Interviewer: What is the target, and where does the binder sit on it?

Designer: It is an archaeal protein containing an OB domain. An antibody Fv is modelled against a patch of its strands and neighbouring loops. All structures and outcomes here come from computation, not experiment.

Interviewer: Here are the sequences, numbered sequentially along each chain.

Target: MRQSKSTHRAKKTQAYRQKVSELVADSPVHRIELVLLRVYPRRMVYSDQYVGPVAAACGRDETGIVGVVLWNEQIEKVKVGDVLRIESGWCRSRNGELVVSTGKNGTMQILHR

Starting design: VH: QVQLQQPGTDLVKPGASVKLSCKASGYNLINYLMHWVKQRPGQGLEWIGNIYLKNGNVNQNEKFKNKATLTVDKSSSTAYMHLSSLTSEDSAVYYCAISYDGNAYWGQGTTLTVSS VL: DIVMTQSQKFMSTSVGDRVSVTCKASQNVIAYLAWYQQKPGQSPKALIYSADDRASGVPDRFTGSGSGTDFTLTISDVQSEDLTEYFCEQYGSEVHTFGGGTKLEIK

This is the structural model for those sequences.
Amino acid sequence: MRQSKSTHRAKKTQAYRQKVSELVADSPVHRIELVLLRVYPRRMVYSDQYVGPVAAACGRDETGIVGVVLWNEQIEKVKVGDVLRIESGWCRSRNGELVVSTGKNGTMQILHR
Amino acid sequence: QVQLQQPGTDLVKPGASVKLSCKASGYNLINYLMHWVKQRPGQGLEWIGNIYLKNGNVNQNEKFKNKATLTVDKSSSTAYMHLSSLTSEDSAVYYCAISYDGNAYWGQGTTLTVSS
Amino acid sequence: DIVMTQSQKFMSTSVGDRVSVTCKASQNVIAYLAWYQQKPGQSPKALIYSADDRASGVPDRFTGSGSGTDFTLTISDVQSEDLTEYFCEQYGSEVHTFGGGTKLEIK
Repeated sequence: MRQSKSTHRAKKTQAYRQKVSELVADSPVHRIELVLLRVYPRRMVYSDQYVGPVAAACGRDETGIVGVVLWNEQIEKVKVGDVLRIESGWCRSRNGELVVSTGKNGTMQILHR
Repeated sequence: QVQLQQPGTDLVKPGASVKLSCKASGYNLINYLMHWVKQRPGQGLEWIGNIYLKNGNVNQNEKFKNKATLTVDKSSSTAYMHLSSLTSEDSAVYYCAISYDGNAYWGQGTTLTVSS
Repeated sequence: DIVMTQSQKFMSTSVGDRVSVTCKASQNVIAYLAWYQQKPGQSPKALIYSADDRASGVPDRFTGSGSGTDFTLTISDVQSEDLTEYFCEQYGSEVHTFGGGTKLEIK
């Protein structure tokens, strides 16, 4: 039986599925899986980092509910009830509530429909 | 505006321990990590670890696992770093820092001098 | 641990020039990379996060680029206050690491 606290923490950055309860604002989200509960109407955003449609959504896992931001083509790919996997994403705080997204470098994948 | 307040200096003897503080103010930071960074005179920055202000969970550089203990007092929004068994190698400026909304806010640093 | 290497410890430049500071990661950090400026006697100041996103209040002469393992901070139209030290930091793993720093000096 192998036990290593430092090795376990290092594996968390690569292989682990993070849970909603573990999310920290302004931090990487290496891998999270959420059931999509609701998708709100999209709006156009015009900023230095991004110009295009954005939709707010919310998703859950066994530990809680979190906001999800969907960018561009991601909005059309999802349906309520989908299980989404976000990898190499980002967590931020908006009005005191946590939100996750792929950010500019992450990926989104539908695991179950 | 986020502000991090640290004592300016501390002078301690070899073999002793010290508890450095970092008080956060200006916004609700409960969902954020507080980072600790060491900088010896004329040298680069060395990440010690961080602590999640909500629940006290710690990620820490293995190099510091027997040197530094990170804690938080959530009610006062104050993070602490306890440094033990001090030697001259521990003489440095110690910063606390928090990443918030695409920026980083740093305390002014505590200059620790370990001298007989 | 992910080693961050800034291969040039010192770089000479002149006010008005364009200069590039490099940083190389020993492992893929995607875009979880920040750049800091530090003046003597002061705390570090964030310039760039996420490899190419300028921190609030940072002049647009500071530009970040790169992904994966190779990253660059470019300063166009160097000002006298820019002649100081720059560090990169990876935050893609639970253990963060900094580069050794690059000091910009007057030519």

What touches what?

Designer: The heavy chain covers target L23 through D26 and reaches L98. Light Y32 and Y91 lie against target P28 and W90, while light D52 and D53 form salt bridges with target K104.

Interviewer: Does light A31I with light S93R give better predicted affinity than the starting design?

Designer: No, poorer predicted affinity. Light A31 rests against target N105, and light S93 only grazes target T13. With both enlarged, the binder cannot be placed reliably. Crowding is plausible, but neither change can be singled out. The start remains the working design.

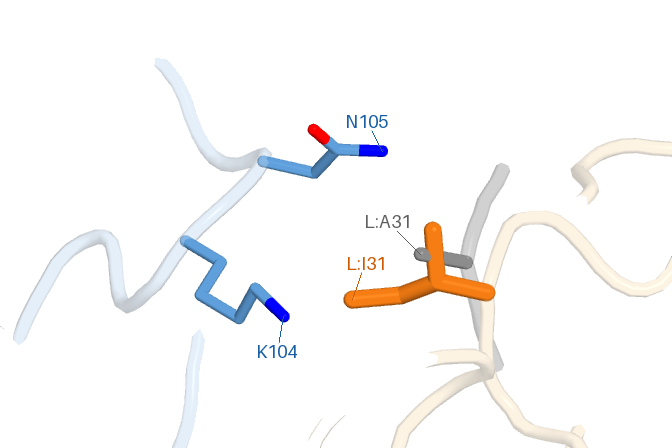
Light A31I beside target K104 and N105, with the old side chain gray, the new one orange and target residues blue. Dashes in these pictures mark polar contacts in a single prediction; the text counts only contacts that most of the models share.

Interviewer: What is your verdict on heavy Y32H: a help, a hindrance or neither?

Designer: A help to predicted binding, so it joins the working design. The tyrosine in CDR-H1 contacts target A25, D26 and S93, while histidine keeps only A25. However, the pose shifts: heavy S99 settles against target D26, and the heavy G102 backbone hydrogen-bonds to it. The light chain loses contact with target R9 and a backbone hydrogen bond to target K104. The smaller ring may let CDR-H3 sit better.

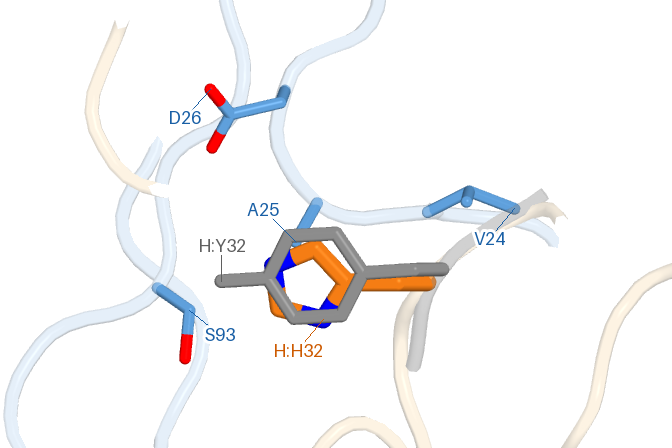
Heavy Y32H with target V24, A25, D26 and S93.

Interviewer: Is heavy Y52R deleterious to binding?

Designer: No, it is predicted to be neutral, and tyrosine stays. At this CDR-H2 position, both residues hydrogen-bond to the backbone of target L23 and lean on target V24. Arginine's long stem and polar tip apparently do the same job as the ring and hydroxyl.

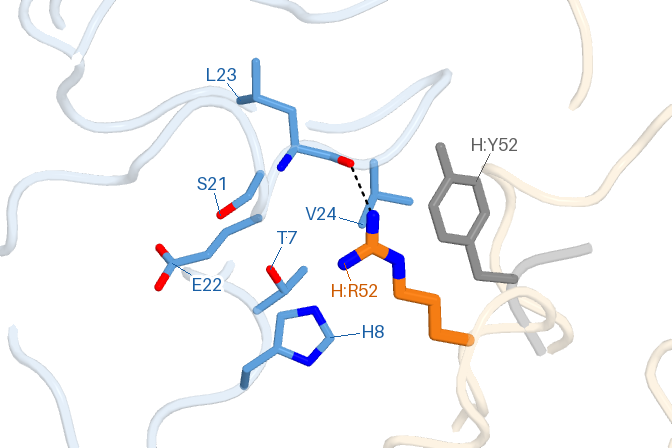
Heavy Y52R near target L23 and V24.

Interviewer: Claim: the heavy L33Y candidate and the working design bind about equally. True or false?

Designer: False; it is predicted to bind far worse, so leucine stays. Heavy L33, in CDR-H1, sits against target V24, and with tyrosine there is no dependable binding arrangement. I infer that the long, rigid ring needs more room than this spot offers.

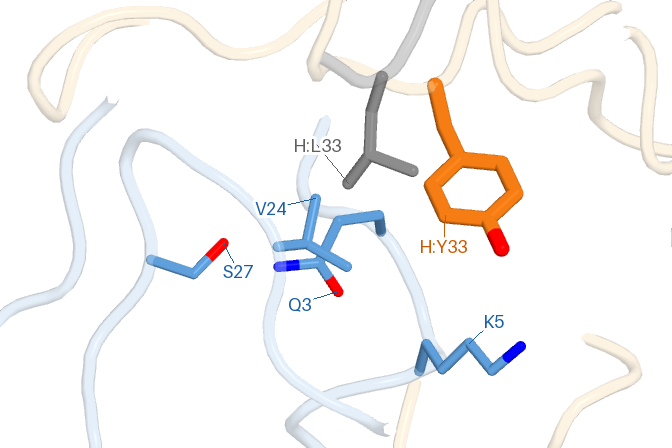
Heavy L33Y with target Q3, K5, V24 and S27.

Interviewer: Claim: heavy Y100G with light Y49N makes a better binder. Agree or disagree?

Designer: Disagree; predicted binding is far worse, and both changes are dropped. Heavy Y100 in CDR-H3 only brushes target D26, as light framework Y49 does target R92, yet without them the placement becomes uncertain. Such faint contacts don't explain the loss. Either ring might support the antibody's own loops.

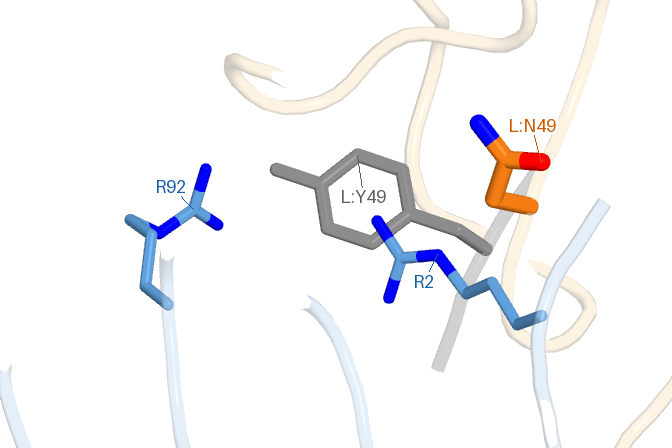
Light Y49N with target R2 and R92.

Interviewer: Does light G92W make the binder stick better?

Designer: Yes, predicted binding improves greatly, and this becomes the working design. Glycine in CDR-L3 offers just a backbone hydrogen bond to target H30. Tryptophan keeps it and lays its rings against target P28, H30 and S88, probably covering surface that glycine leaves open. The pose shifts too: light Y32 trades target H30 for N105, and light S50 regains its backbone hydrogen bond to target K104.

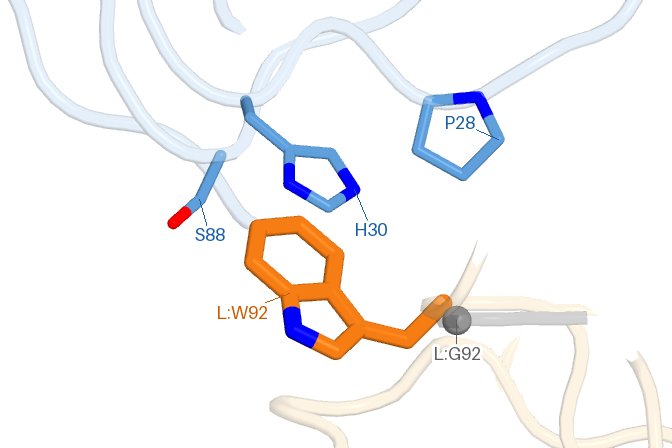
Light G92W with target P28, H30 and S88.

Interviewer: Does heavy S99A give better affinity than the working design?

Designer: No, predicted affinity is about equal, so serine stays. By now this CDR-H3 residue makes only glancing contact with target D26, and alanine does likewise. The hydroxyl seems to contribute little in this pose.

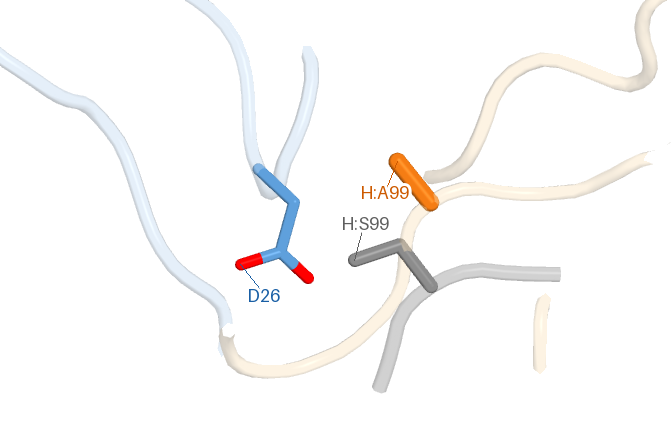
Heavy S99A beside target D26.

Interviewer: And light Y91R: help, hindrance or neither?

Designer: A large hindrance to predicted binding, so it is set aside. The CDR-L3 tyrosine presses against target P28 and W90, whereas arginine loses W90 and hardly reaches P28. Light A31 replaces light Y32 against target N105, and the heavy chain loses contacts it has picked up with target G96 and D26. A flexible, charged side chain probably suits these nonpolar rings poorly.

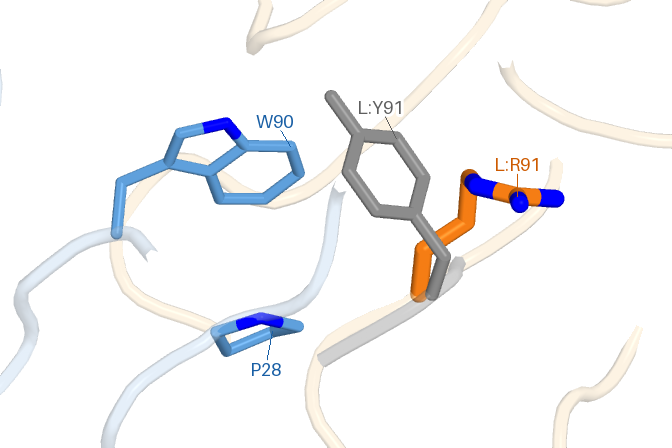
Light Y91R with target P28 and W90.

Interviewer: Is light Y91W deleterious?

Designer: Yes, severely so in the prediction, and tyrosine stays. Its contacts with target P28 and W90 give way to a complex that cannot be modelled with confidence. Being aromatic is evidently not enough; the site may fit a single ring closely.

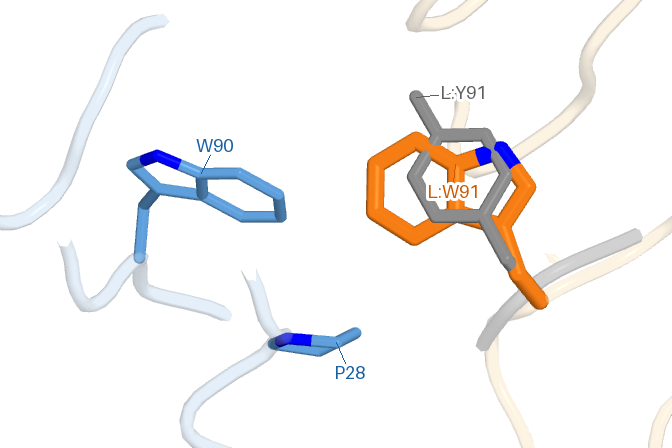
Light Y91W with target P28 and W90.

Interviewer: True or false: the light W92Y candidate binds about as well as the working design?

Designer: True, as predicted, and tryptophan is kept. Tyrosine retains the backbone hydrogen bond and ring contact with target H30 but leaves target P28 and S88. Light Y32 returns to H30, light A31 takes over target N105, and light S50 loses its bond to target K104. A ring against H30 may be the useful feature both residues share.

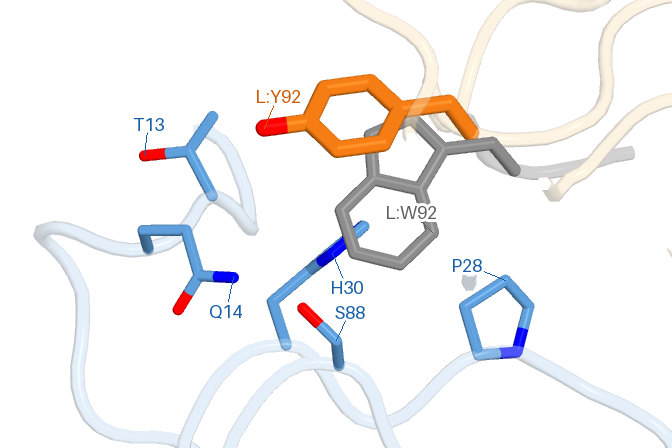
Light W92Y near target P28, H30 and S88.

Interviewer: Light Y32H makes a better binder. Do you agree?

Designer: I disagree; predicted binding is far worse, so it is not kept. This CDR-L1 tyrosine touches target P28, S88, W90 and N105 and hydrogen-bonds to the backbone of target S88 and G89. Histidine holds only P28 and W90, and the pose moves. Its smaller, more polar ring probably covers this patch too poorly.

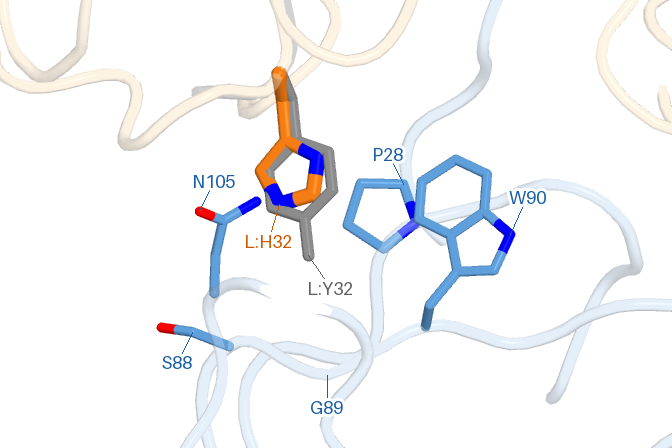
Light Y32H with target P28, S88, G89, W90 and N105.

Interviewer: Do heavy L33N and light Y32F together make the binder stick better?

Designer: Yes, they improve predicted binding, and both enter the working design. Asparagine, close to leucine in size, still meets target V24. Phenylalanine keeps the contacts with target P28, S88, W90 and N105, but has no hydroxyl for the hydrogen bonds. That suggests the six-membered ring matters more than those bonds. The contacts don't explain the gain, and neither change can take the credit alone.

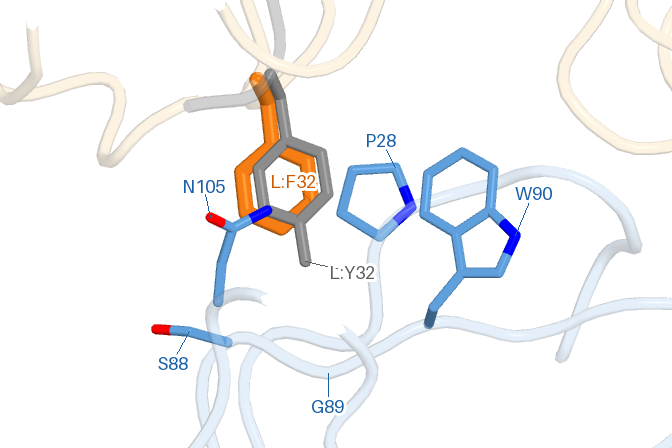
Light Y32F with target P28, S88, G89, W90 and N105.

Interviewer: Does heavy N31Q give better affinity?

Designer: No, computed affinity is about equal, and asparagine stays. Both residues at this CDR-H1 position make a backbone-to-backbone hydrogen bond with target A25, bond to the backbone of target G96 and touch target L98. The longer glutamine adds a hydrogen bond to target S93, perhaps offset by the cost of fixing a more flexible side chain.

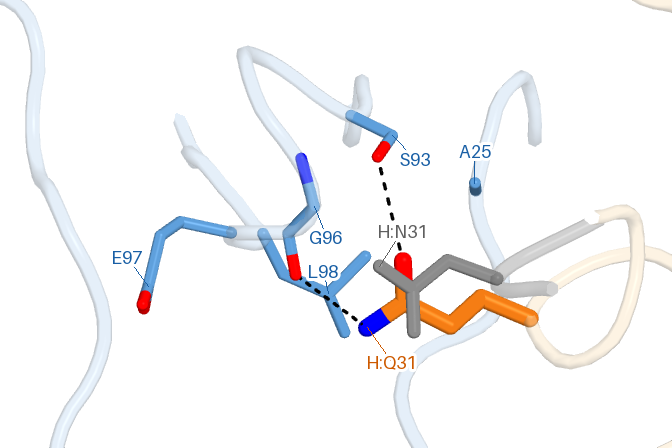
Heavy N31Q with target A25, S93, G96 and L98.

Interviewer: Your verdict on heavy N31V?

Designer: Neither help nor hindrance in the prediction, so it is not adopted. Valine gives up the bond to target G96 but keeps the backbone bond with target A25 and nestles against A25 and L98. Light S50 also loses a hydrogen bond to target N105. The backbone bond and L98 contact, common to every residue tried here, may be what counts.

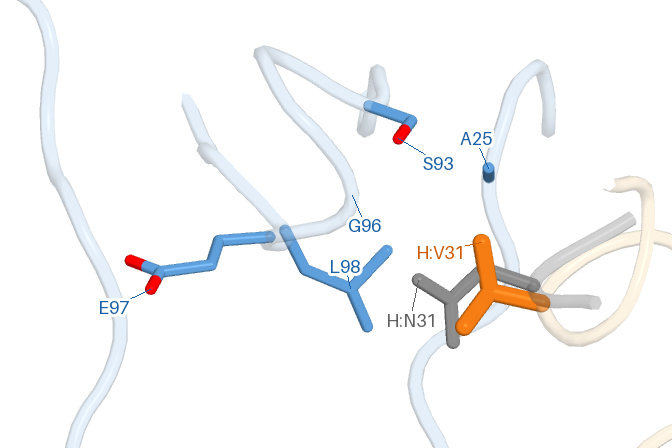
Heavy N31V with target A25, S93, G96 and L98.

Interviewer: Is light A31N deleterious?

Designer: No, it is predicted to be neutral, and alanine stays. Alanine in CDR-L1 now only skims target N105. Asparagine makes fuller contact, but light S50 loses its hydrogen bond to that same residue, so the effects may cancel.

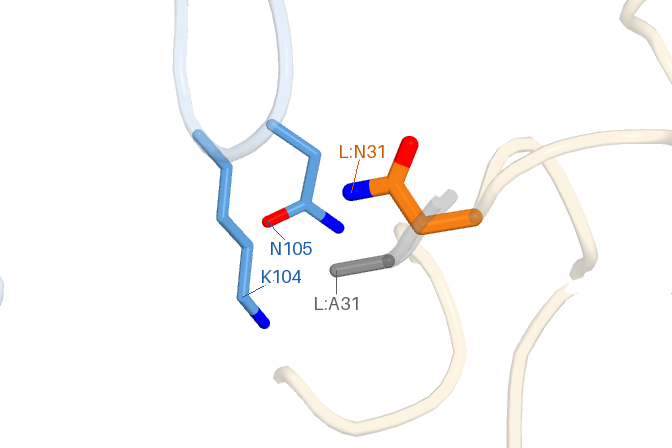
Light A31N beside target K104 and N105.

Interviewer: Which design is best overall?

Designer: The one carrying heavy Y32H and L33N with light Y32F and G92W. It is predicted to bind far better than the start, with a confidently modelled interface.

Final design: VH: QVQLQQPGTDLVKPGASVKLSCKASGYNLINHNMHWVKQRPGQGLEWIGNIYLKNGNVNQNEKFKNKATLTVDKSSSTAYMHLSSLTSEDSAVYYCAISYDGNAYWGQGTTLTVSS VL: DIVMTQSQKFMSTSVGDRVSVTCKASQNVIAFLAWYQQKPGQSPKALIYSADDRASGVPDRFTGSGSGTDFTLTISDVQSEDLTEYFCEQYWSEVHTFGGGTKLEIK

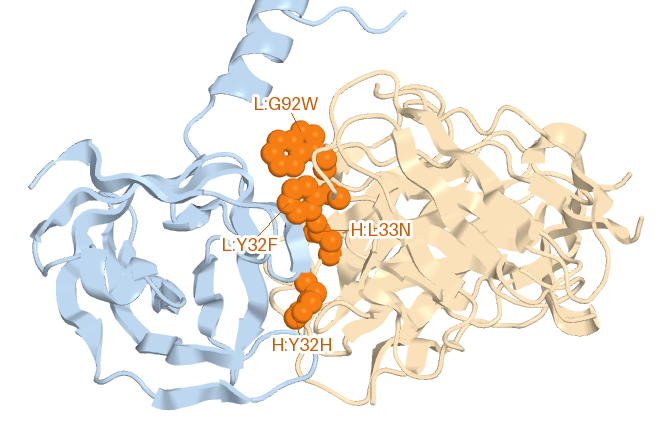
The whole final complex, with the target pale blue, the binder pale orange and side chains that differ from the start as orange spheres.

Interviewer: So what does this target want from a binder?

Designer: The predictions favor light-chain aromatics over target P28, H30, S88 and W90: phenylalanine or tyrosine at light 32, tyrosine at light 91, and tryptophan or tyrosine at light 92. Light D52 and D53 supply salt bridges to target K104, though no candidate tests them.

Along target L23 through D26, the predictions favor histidine over tyrosine at heavy 32, a medium-sized residue at heavy 33, and tyrosine or arginine at heavy 52 to reach the target backbone. Heavy 31 bonds through its own backbone and accepts asparagine, glutamine or valine.

They disfavor tyrosine at heavy 33, histidine at light 32, and arginine or tryptophan at light 91. They also disfavor pairing light A31I with S93R, or heavy Y100G with light Y49N. Overall, well-fitted rings seem to matter more here than extra side-chain hydrogen bonds.